The target is a DUF1579 domain-containing protein from Sphingomonadaceae: MTPSLALFVALQAAAPESAPPALAPELQPLAFLVGSCWRATFPGTAIVNTHCYSAMHGGRHVRNRHIVEGAPGPYSGETIFRWDPERAQIRYDYWGSDGGYSTGTVVATDDGLSFPEESYLGVRGQRLTMRAAMRDVGPEGYEGSSEMREGEGWREMWRMRFTRIGPAPAGD

The starting binder is a 114-residue nanobody (VHH): DVQLQESGGGLVQAGGSLRLSCAASGSLFDFSSVGWWRQAPGKEREFVARILYDGTTDLADSVKGRFTISIDSAENTLALQMNRLKPEDTAVYYCFAFLSQYYWGQGTQVTVSS

Modelled complex:
Amino acid sequence: MTPSLALFVALQAAAPESAPPALAPELQPLAFLVGSCWRATFPGTAIVNTHCYSAMHGGRHVRNRHIVEGAPGPYSGETIFRWDPERAQIRYDYWGSDGGYSTGTVVATDDGLSFPEESYLGVRGQRLTMRAAMRDVGPEGYEGSSEMREGEGWREMWRMRFTRIGPAPAGD
Amino acid sequence: DVQLQESGGGLVQAGGSLRLSCAASGSLFDFSSVGWWRQAPGKEREFVARILYDGTTDLADSVKGRFTISIDSAENTLALQMNRLKPEDTAVYYCFAFLSQYYWGQGTQVTVSS
């Protein structure tokens, strides 16, 4: 038993409805994303990045599918989030259409989510470490950002505003 | 920010050549693809050329046979060789790198006079 789980149960008393869209209790930090698609546009272009989040397997997993469109040969990727009971963490795996693969964790923050360290493995065996955040979360959008590890520090890779554009398709 | 810096733009007569370069703060080989887009006045940015992670190159139909894209691994720079330039090639040219998202440079102006 952990103090954070007991604290969440106590706070749940202020929310009389059942947990939203049938997510496992440990995946509730992701609930604001689930059921919706979110889009950002690269400034000065017609290129869009659309992320859709859906529940899977009775809420034991969350699927994110994204597609980057408006360039020749669109790019897509898929993330599966799950609870790791051994480490008491929300973990995810990401597969890109170029064959790249990432793993990482996600934690709730006061105004969104933190992705404190992502390990990327490219198809040529290159390894990168990244981190990301979603901040200023509201019903219509959030600010996303990503940083890459560079030496002992971090370099911002991108920062973009994502807006909710509608419902997500079913996850399974 | 990924630091991408373009150079080599300028004014050239139709039929001439220019070579654009793009320097990156990290290894260009860390990205899934790297390349160039351009934006003419009053238009949206359009694709020009890219090199994919497997070395494959893609060029827009409008520049095939005239433009060549390459990476200089020793200098860690991306280059765009532009030959037989036309007034329609006049634009701000943006270097990009892609790793699940696009990362853009600030752009360099190319002007082709008739």

The site spans strands and loops of the target. The strands present aromatic and aliphatic side chains, including V68, Y75, Y94, Y120, M130, M157 and W158, along with the charged E118, E150 and R155. The loops contribute F42 to I47, G70 to G73, D98, V123 and R124. The nanobody meets this surface with all three CDRs and part of its framework. Residues are numbered sequentially along each chain, without an antibody numbering scheme.

All structures and binding outcomes here are computed predictions, and none has been checked by experiment. Each design is built on the baseline, the best design up to that point, and compared with it.

## Design 1: S32L/L99R

For predicted binding, is S32L/L99R an upgrade or a downgrade on the starting nanobody?

A large downgrade. In the baseline, S32 in CDR1 hydrogen-bonds to target D98, and L99 in CDR3 rests against target Y120. The variant cannot be placed reliably on the target. Leucine cannot supply serine's side-chain hydrogen bond, and arginine brings charge to a nonpolar contact, so either substitution could be responsible. Neither is kept.

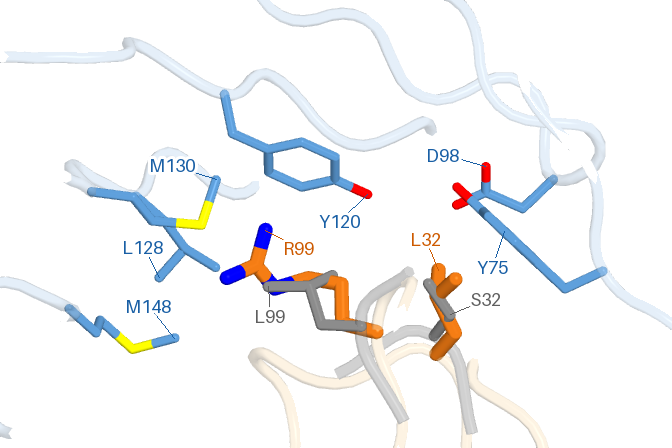
S32L/L99R is shown with old side chains in gray, new ones in orange and target residues, including D98 and Y120, in blue. Only one of the repeated predictions is pictured each time, with dashes for its possible hydrogen bonds; the text follows the consensus of the predictions, so the two can differ.

## Design 2: S32R

In which direction does S32R push predicted binding?

Downward. Arginine might seem a natural partner for the acidic target D98, but the serine's hydrogen bond gives way to an uncertain binding arrangement. A small side chain already reaches D98, so a much longer one may be hard to accommodate. S32 stays.

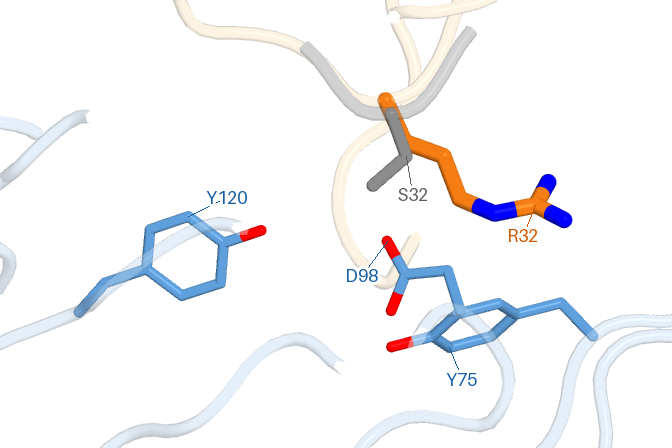
S32R is shown with target Y75, D98 and Y120.

## Design 3: L99N

Does L99N improve the nanobody's predicted affinity?

No, it drops. Binder L99 lies against the ring of target Y120, whereas the asparagine variant has no dependable modelled position. Asparagine is close to leucine in size but polar, which suggests that this spot favors a hydrophobic side chain. The starting nanobody remains the baseline.

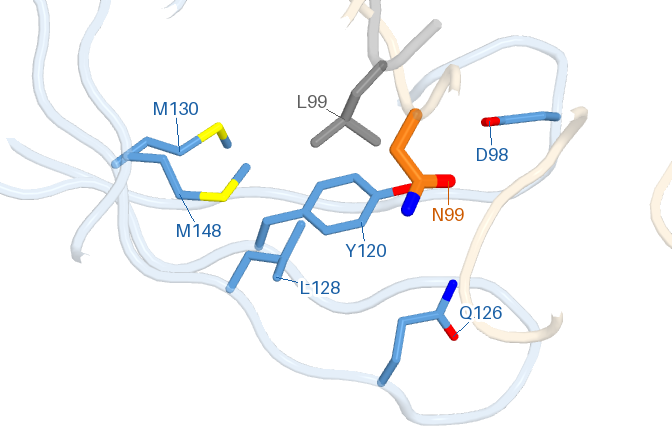
L99N is shown among target Y120, L128, M130 and M148.

## Design 4: Q101S/Y103D

Is Q101S/Y103D an upgrade or a downgrade for modelled binding?

An upgrade. In CDR3, Q101 touches target F42 and W158, and the smaller serine retains only W158. Binder Y103 lies against target M157 and W158; aspartate keeps M157 and forms a salt bridge with target R155. Elsewhere, binder Q3 now leans on and hydrogen-bonds to R155, and binder S25 gains a hydrogen bond to target E150.

The new polar interactions plausibly outweigh the lost packing, although neither substitution is tested alone. Both enter the baseline.

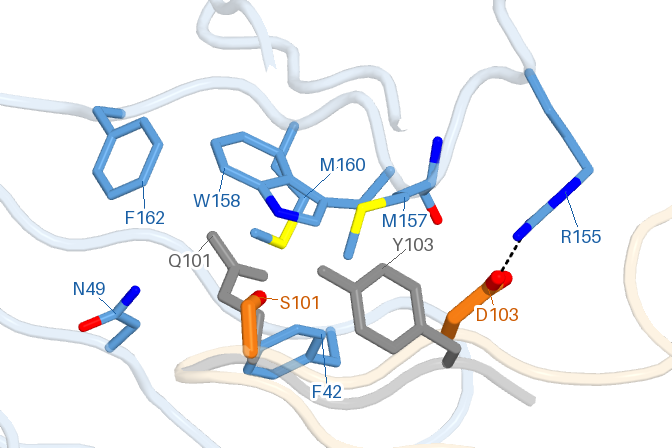
Q101S/Y103D is shown with target F42, R155, M157 and W158.

## Design 5: L99Y/Y102F

Which way does L99Y/Y102F move computed binding?

Sharply downward. In the current baseline, binder L99 contacts target Y120 and M130, while binder Y102 nestles against target F42, I47 and V68. With a larger residue at 99 and no hydroxyl at 102, no trustworthy complex emerges. This pair alone cannot show which change does the harm, and both are discarded.

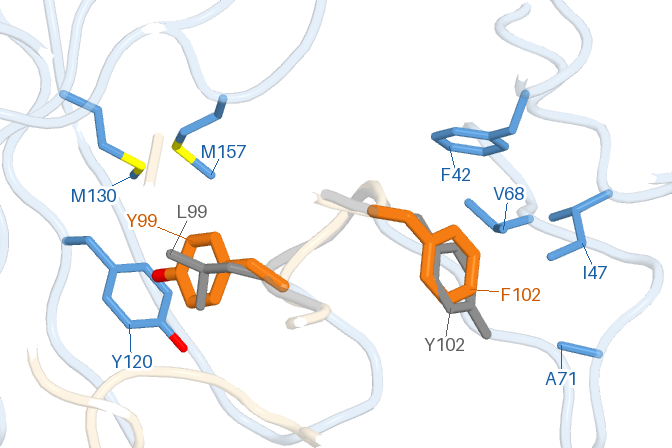
L99Y/Y102F is laid onto the earlier design's pose, beside target F42, I47, V68, Y120 and M130.

## Design 6: Y102F

Is Y102F on its own expected to improve affinity?

No, predicted affinity falls steeply. Phenylalanine preserves the ring that meets target F42, I47 and V68, yet the nanobody's placement becomes unreliable. The hydroxyl appears to matter, but the contacts show no hydrogen bond for it and do not explain why. Y102F could account for the loss in design 5, though that does not clear L99Y. Y102 stays.

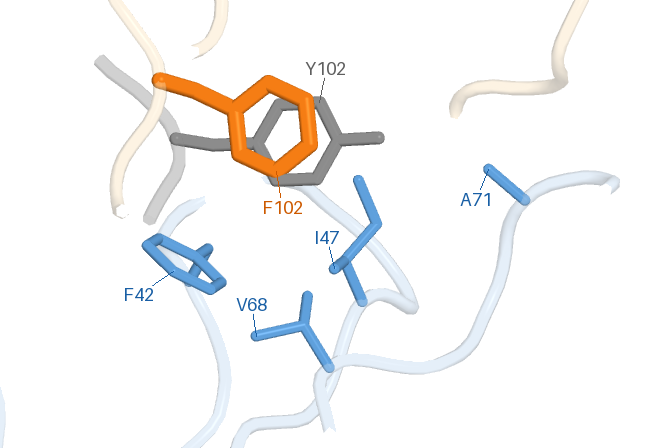
Y102F is shown with target F42, I47, V68 and A71.

## Design 7: D30R/S100F

For predicted binding, does D30R/S100F count as an upgrade or a downgrade?

A large downgrade. Baseline D30 in CDR1 touches target L128, and S100 in CDR3 sits against target Y75 and Y94. The variant has no well-defined binding mode. A phenyl ring may crowd those tyrosines, or the charge reversal at 30 may be unfavorable, and the effects cannot be separated. The baseline is unchanged.

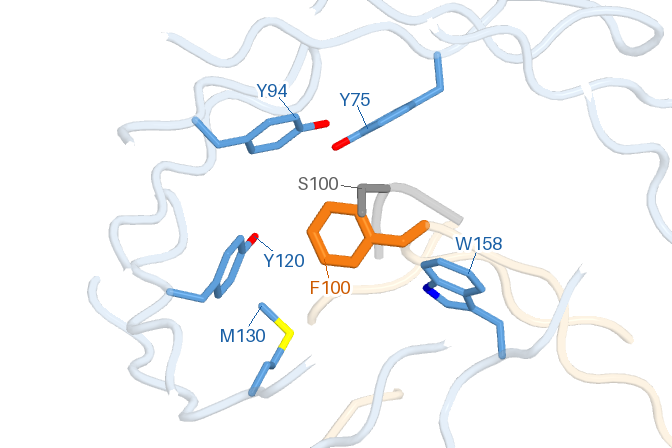
The S100F substitution is shown with target Y75, Y94 and Y120.

## Design 8: S100D/S101P

In which direction does S100D/S101P push modelled binding?

Far downward. Binder S100 contacts target Y75 and Y94, and binder S101 contacts target W158, but the variant's structure is too uncertain to assign new contacts. Aspartate would put a negative charge among aromatic rings, while proline restricts the CDR3 backbone and removes an amide hydrogen. Either might disrupt the loop's fit, and neither is carried forward.

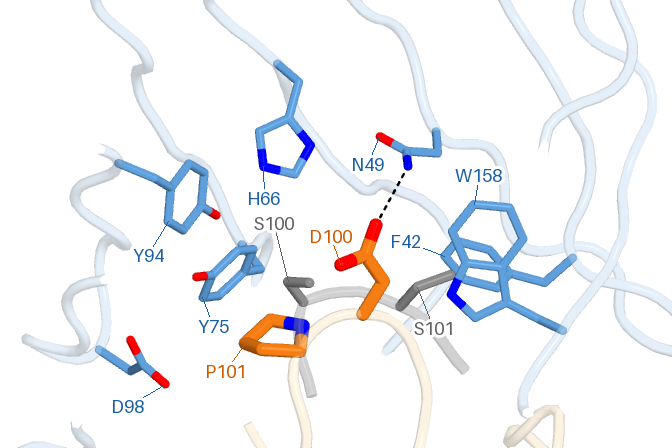
S100D/S101P is shown with target F42, Y75, Y94 and W158.

## Design 9: S100K

Does S100K improve computed affinity for the target?

Yes, it improves. Serine touches target Y75 and Y94, whereas lysine runs along Y94 and Y120 and forms a salt bridge with target E118. Its chemistry seems well matched: a flexible hydrocarbon stem lies against the rings and delivers a positive tip to the acid.

This reading also fits the losses with rigid phenylalanine and negative aspartate here, though both came with another substitution. S100K joins Q101S/Y103D in the baseline.

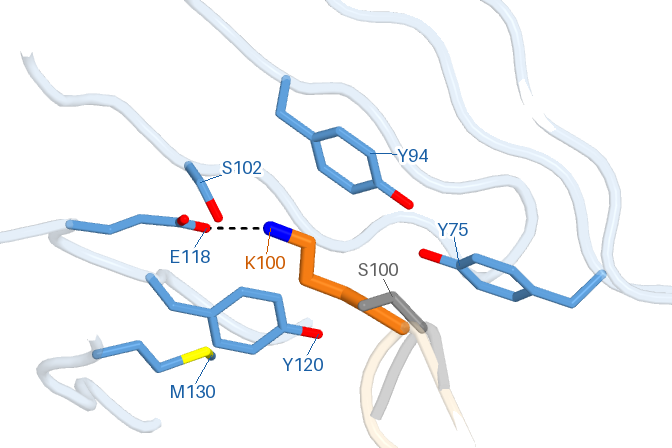
S100K is shown with target Y75, Y94, E118 and Y120.

## Design 10: Y102R

Is Y102R an upgrade or a downgrade in predicted binding?

A large downgrade. The tyrosine ring sits on the hydrophobic patch formed by target F42, I47 and V68, and with arginine there is no convincing docked arrangement. A charged group probably suits this patch poorly. Since phenylalanine also fares badly, the preference seems to be for tyrosine specifically, and the baseline retains it.

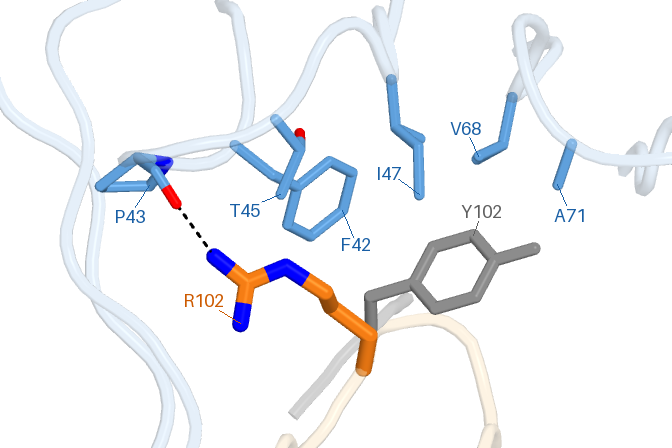
Y102R is shown with target F42, I47, V68 and A71.

## Design 11: R50M

Where does R50M push computed binding?

Nowhere much; it stays about level. R50 in CDR2 hydrogen-bonds to the backbone of target P72, while methionine only grazes that residue. Binder Y53 meanwhile gains contact with target D98. The hydrogen bond may contribute little, or the new contact may offset its loss. With no clear gain, R50 stays.

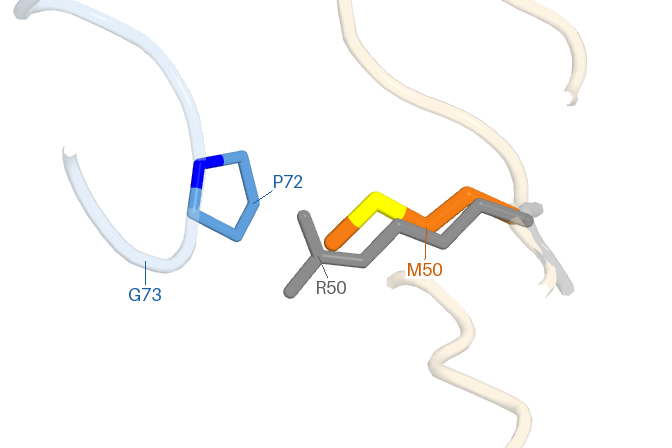
R50M is shown beside target P72 and G73.

## Design 12: L99F

Does L99F raise the nanobody's modelled affinity?

No, it drops sharply. Phenylalanine keeps leucine's contacts with target Y120 and M130 and adds target L128, and binder K100 gains a hydrogen bond to target S102. However, binder D30 loses a backbone hydrogen bond with target Q126, and binder Y102 loses contact with target V68.

The larger ring may shift the nanobody enough to spoil its fit elsewhere, so extra local contact need not mean a better interface. L99 is retained.

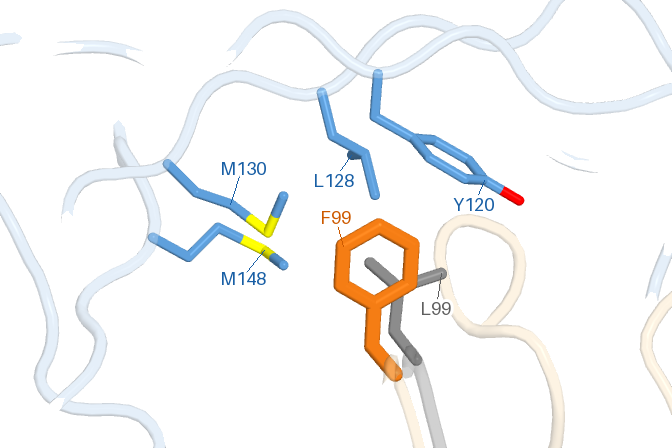
L99F is shown among target Y120, L128, M130 and M148.

## Design 13: F31Y/D103F

For expected binding, is F31Y/D103F an upgrade or a downgrade?

An upgrade. F31 in CDR1 rests on target M148, whereas tyrosine only brushes target R124, R155 and M157. At binder position 103, phenylalanine gives up the salt bridge to R155, keeps M157 and restores the contact with target W158 that the original tyrosine makes.

Aromatic packing against methionine and tryptophan is a plausible source of the gain, but no design isolates either substitution. Both pass into the baseline.

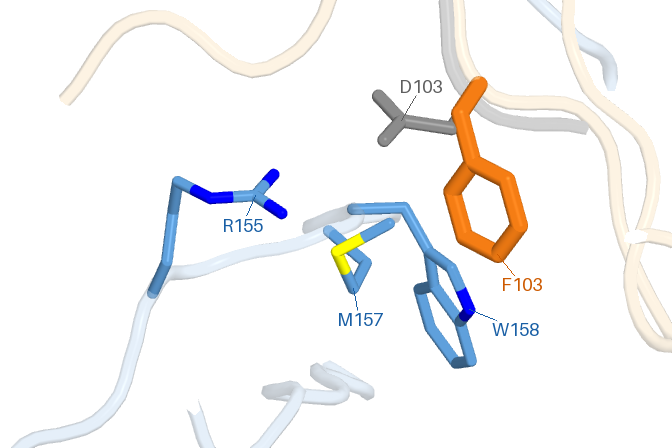
The D103F substitution is shown with target R155, M157 and W158.

## Design 14: Y53K

In which direction does Y53K move predicted binding?

Steeply downward. Y53 in CDR2 lies against target D98 and V123 and makes a backbone hydrogen bond with target R124. Lysine preserves that bond but loses the packing, and it forms no salt bridge with D98. The broad ring apparently supplies a fit that a flexible, charged chain cannot. Y53 stays.

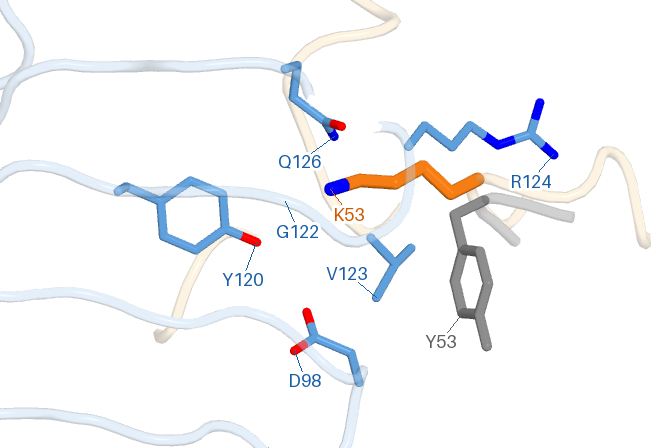
Y53K is shown with target D98, V123 and R124.

## Design 15: S32R/F98T

Does S32R/F98T improve predicted affinity?

No, it falls a long way. Binder R32 replaces serine's hydrogen bond to target D98 with a salt bridge and also reaches target Y75. Binder F98 lies against Y75 in the baseline, but threonine makes no lasting contact with the target. Elsewhere, binder L99 gains contact with target L128, while binder Y53 loses its backbone hydrogen bond with target R124.

The salt bridge evidently fails to compensate for these losses. S32R alone is unfavorable in design 2, so F98T cannot be given all the blame. Neither is kept.

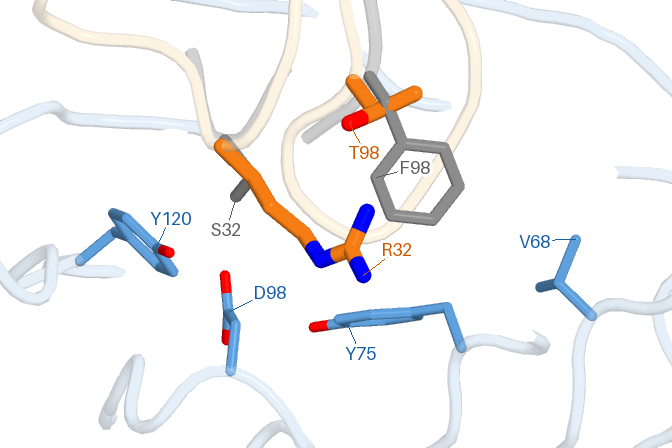
S32R/F98T is shown with target V68, Y75, D98 and Y120.

## The resulting nanobody

Design 13 is the best overall, with predicted binding far better than that of the starting nanobody. It carries F31Y/S100K/Q101S/Y103F, and its modelled interface is a confident one.

Its sequence is: DVQLQESGGGLVQAGGSLRLSCAASGSLFDYSSVGWWRQAPGKEREFVARILYDGTTDLADSVKGRFTISIDSAENTLALQMNRLKPEDTAVYYCFAFLKSYFWGQGTQVTVSS

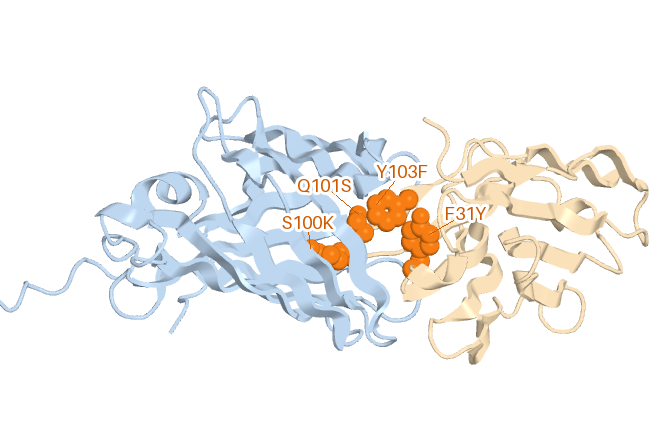
The whole complex is shown with the target in pale blue, the binder in pale orange and the F31Y/S100K/Q101S/Y103F side chains as orange spheres.

## What the target favors

The predictions favor a closely fitted CDR3. They prefer leucine at binder position 99, hydrophobic but modest in size, against target Y120 and M130, and tyrosine at 102 against target F42, I47 and V68. Lysine at 100, lying along target Y94 and Y120 to reach E118, is the only gain traced to a single substitution. Serine at 101 and phenylalanine at 103 suit the surface around target W158, although each, like binder Y31, is supported only as part of a pair.

Outside CDR3, the predictions favor a small hydrogen-bonding residue at binder position 32, facing target D98, and tyrosine at 53, against target D98 and V123. Position 50 tolerates methionine. Framework residues W37, R45, F47 and W104 contact the target's loops, but their preferences are untested.

The changes to avoid, by these predictions, are polarity or added bulk at 99, phenylalanine or arginine at 102, arginine at 32 and lysine at 53. An opposite charge nearby is not enough to justify a charged substitution: the clearest predicted benefit comes where the side chain both reaches its partner and fits the surface along the way.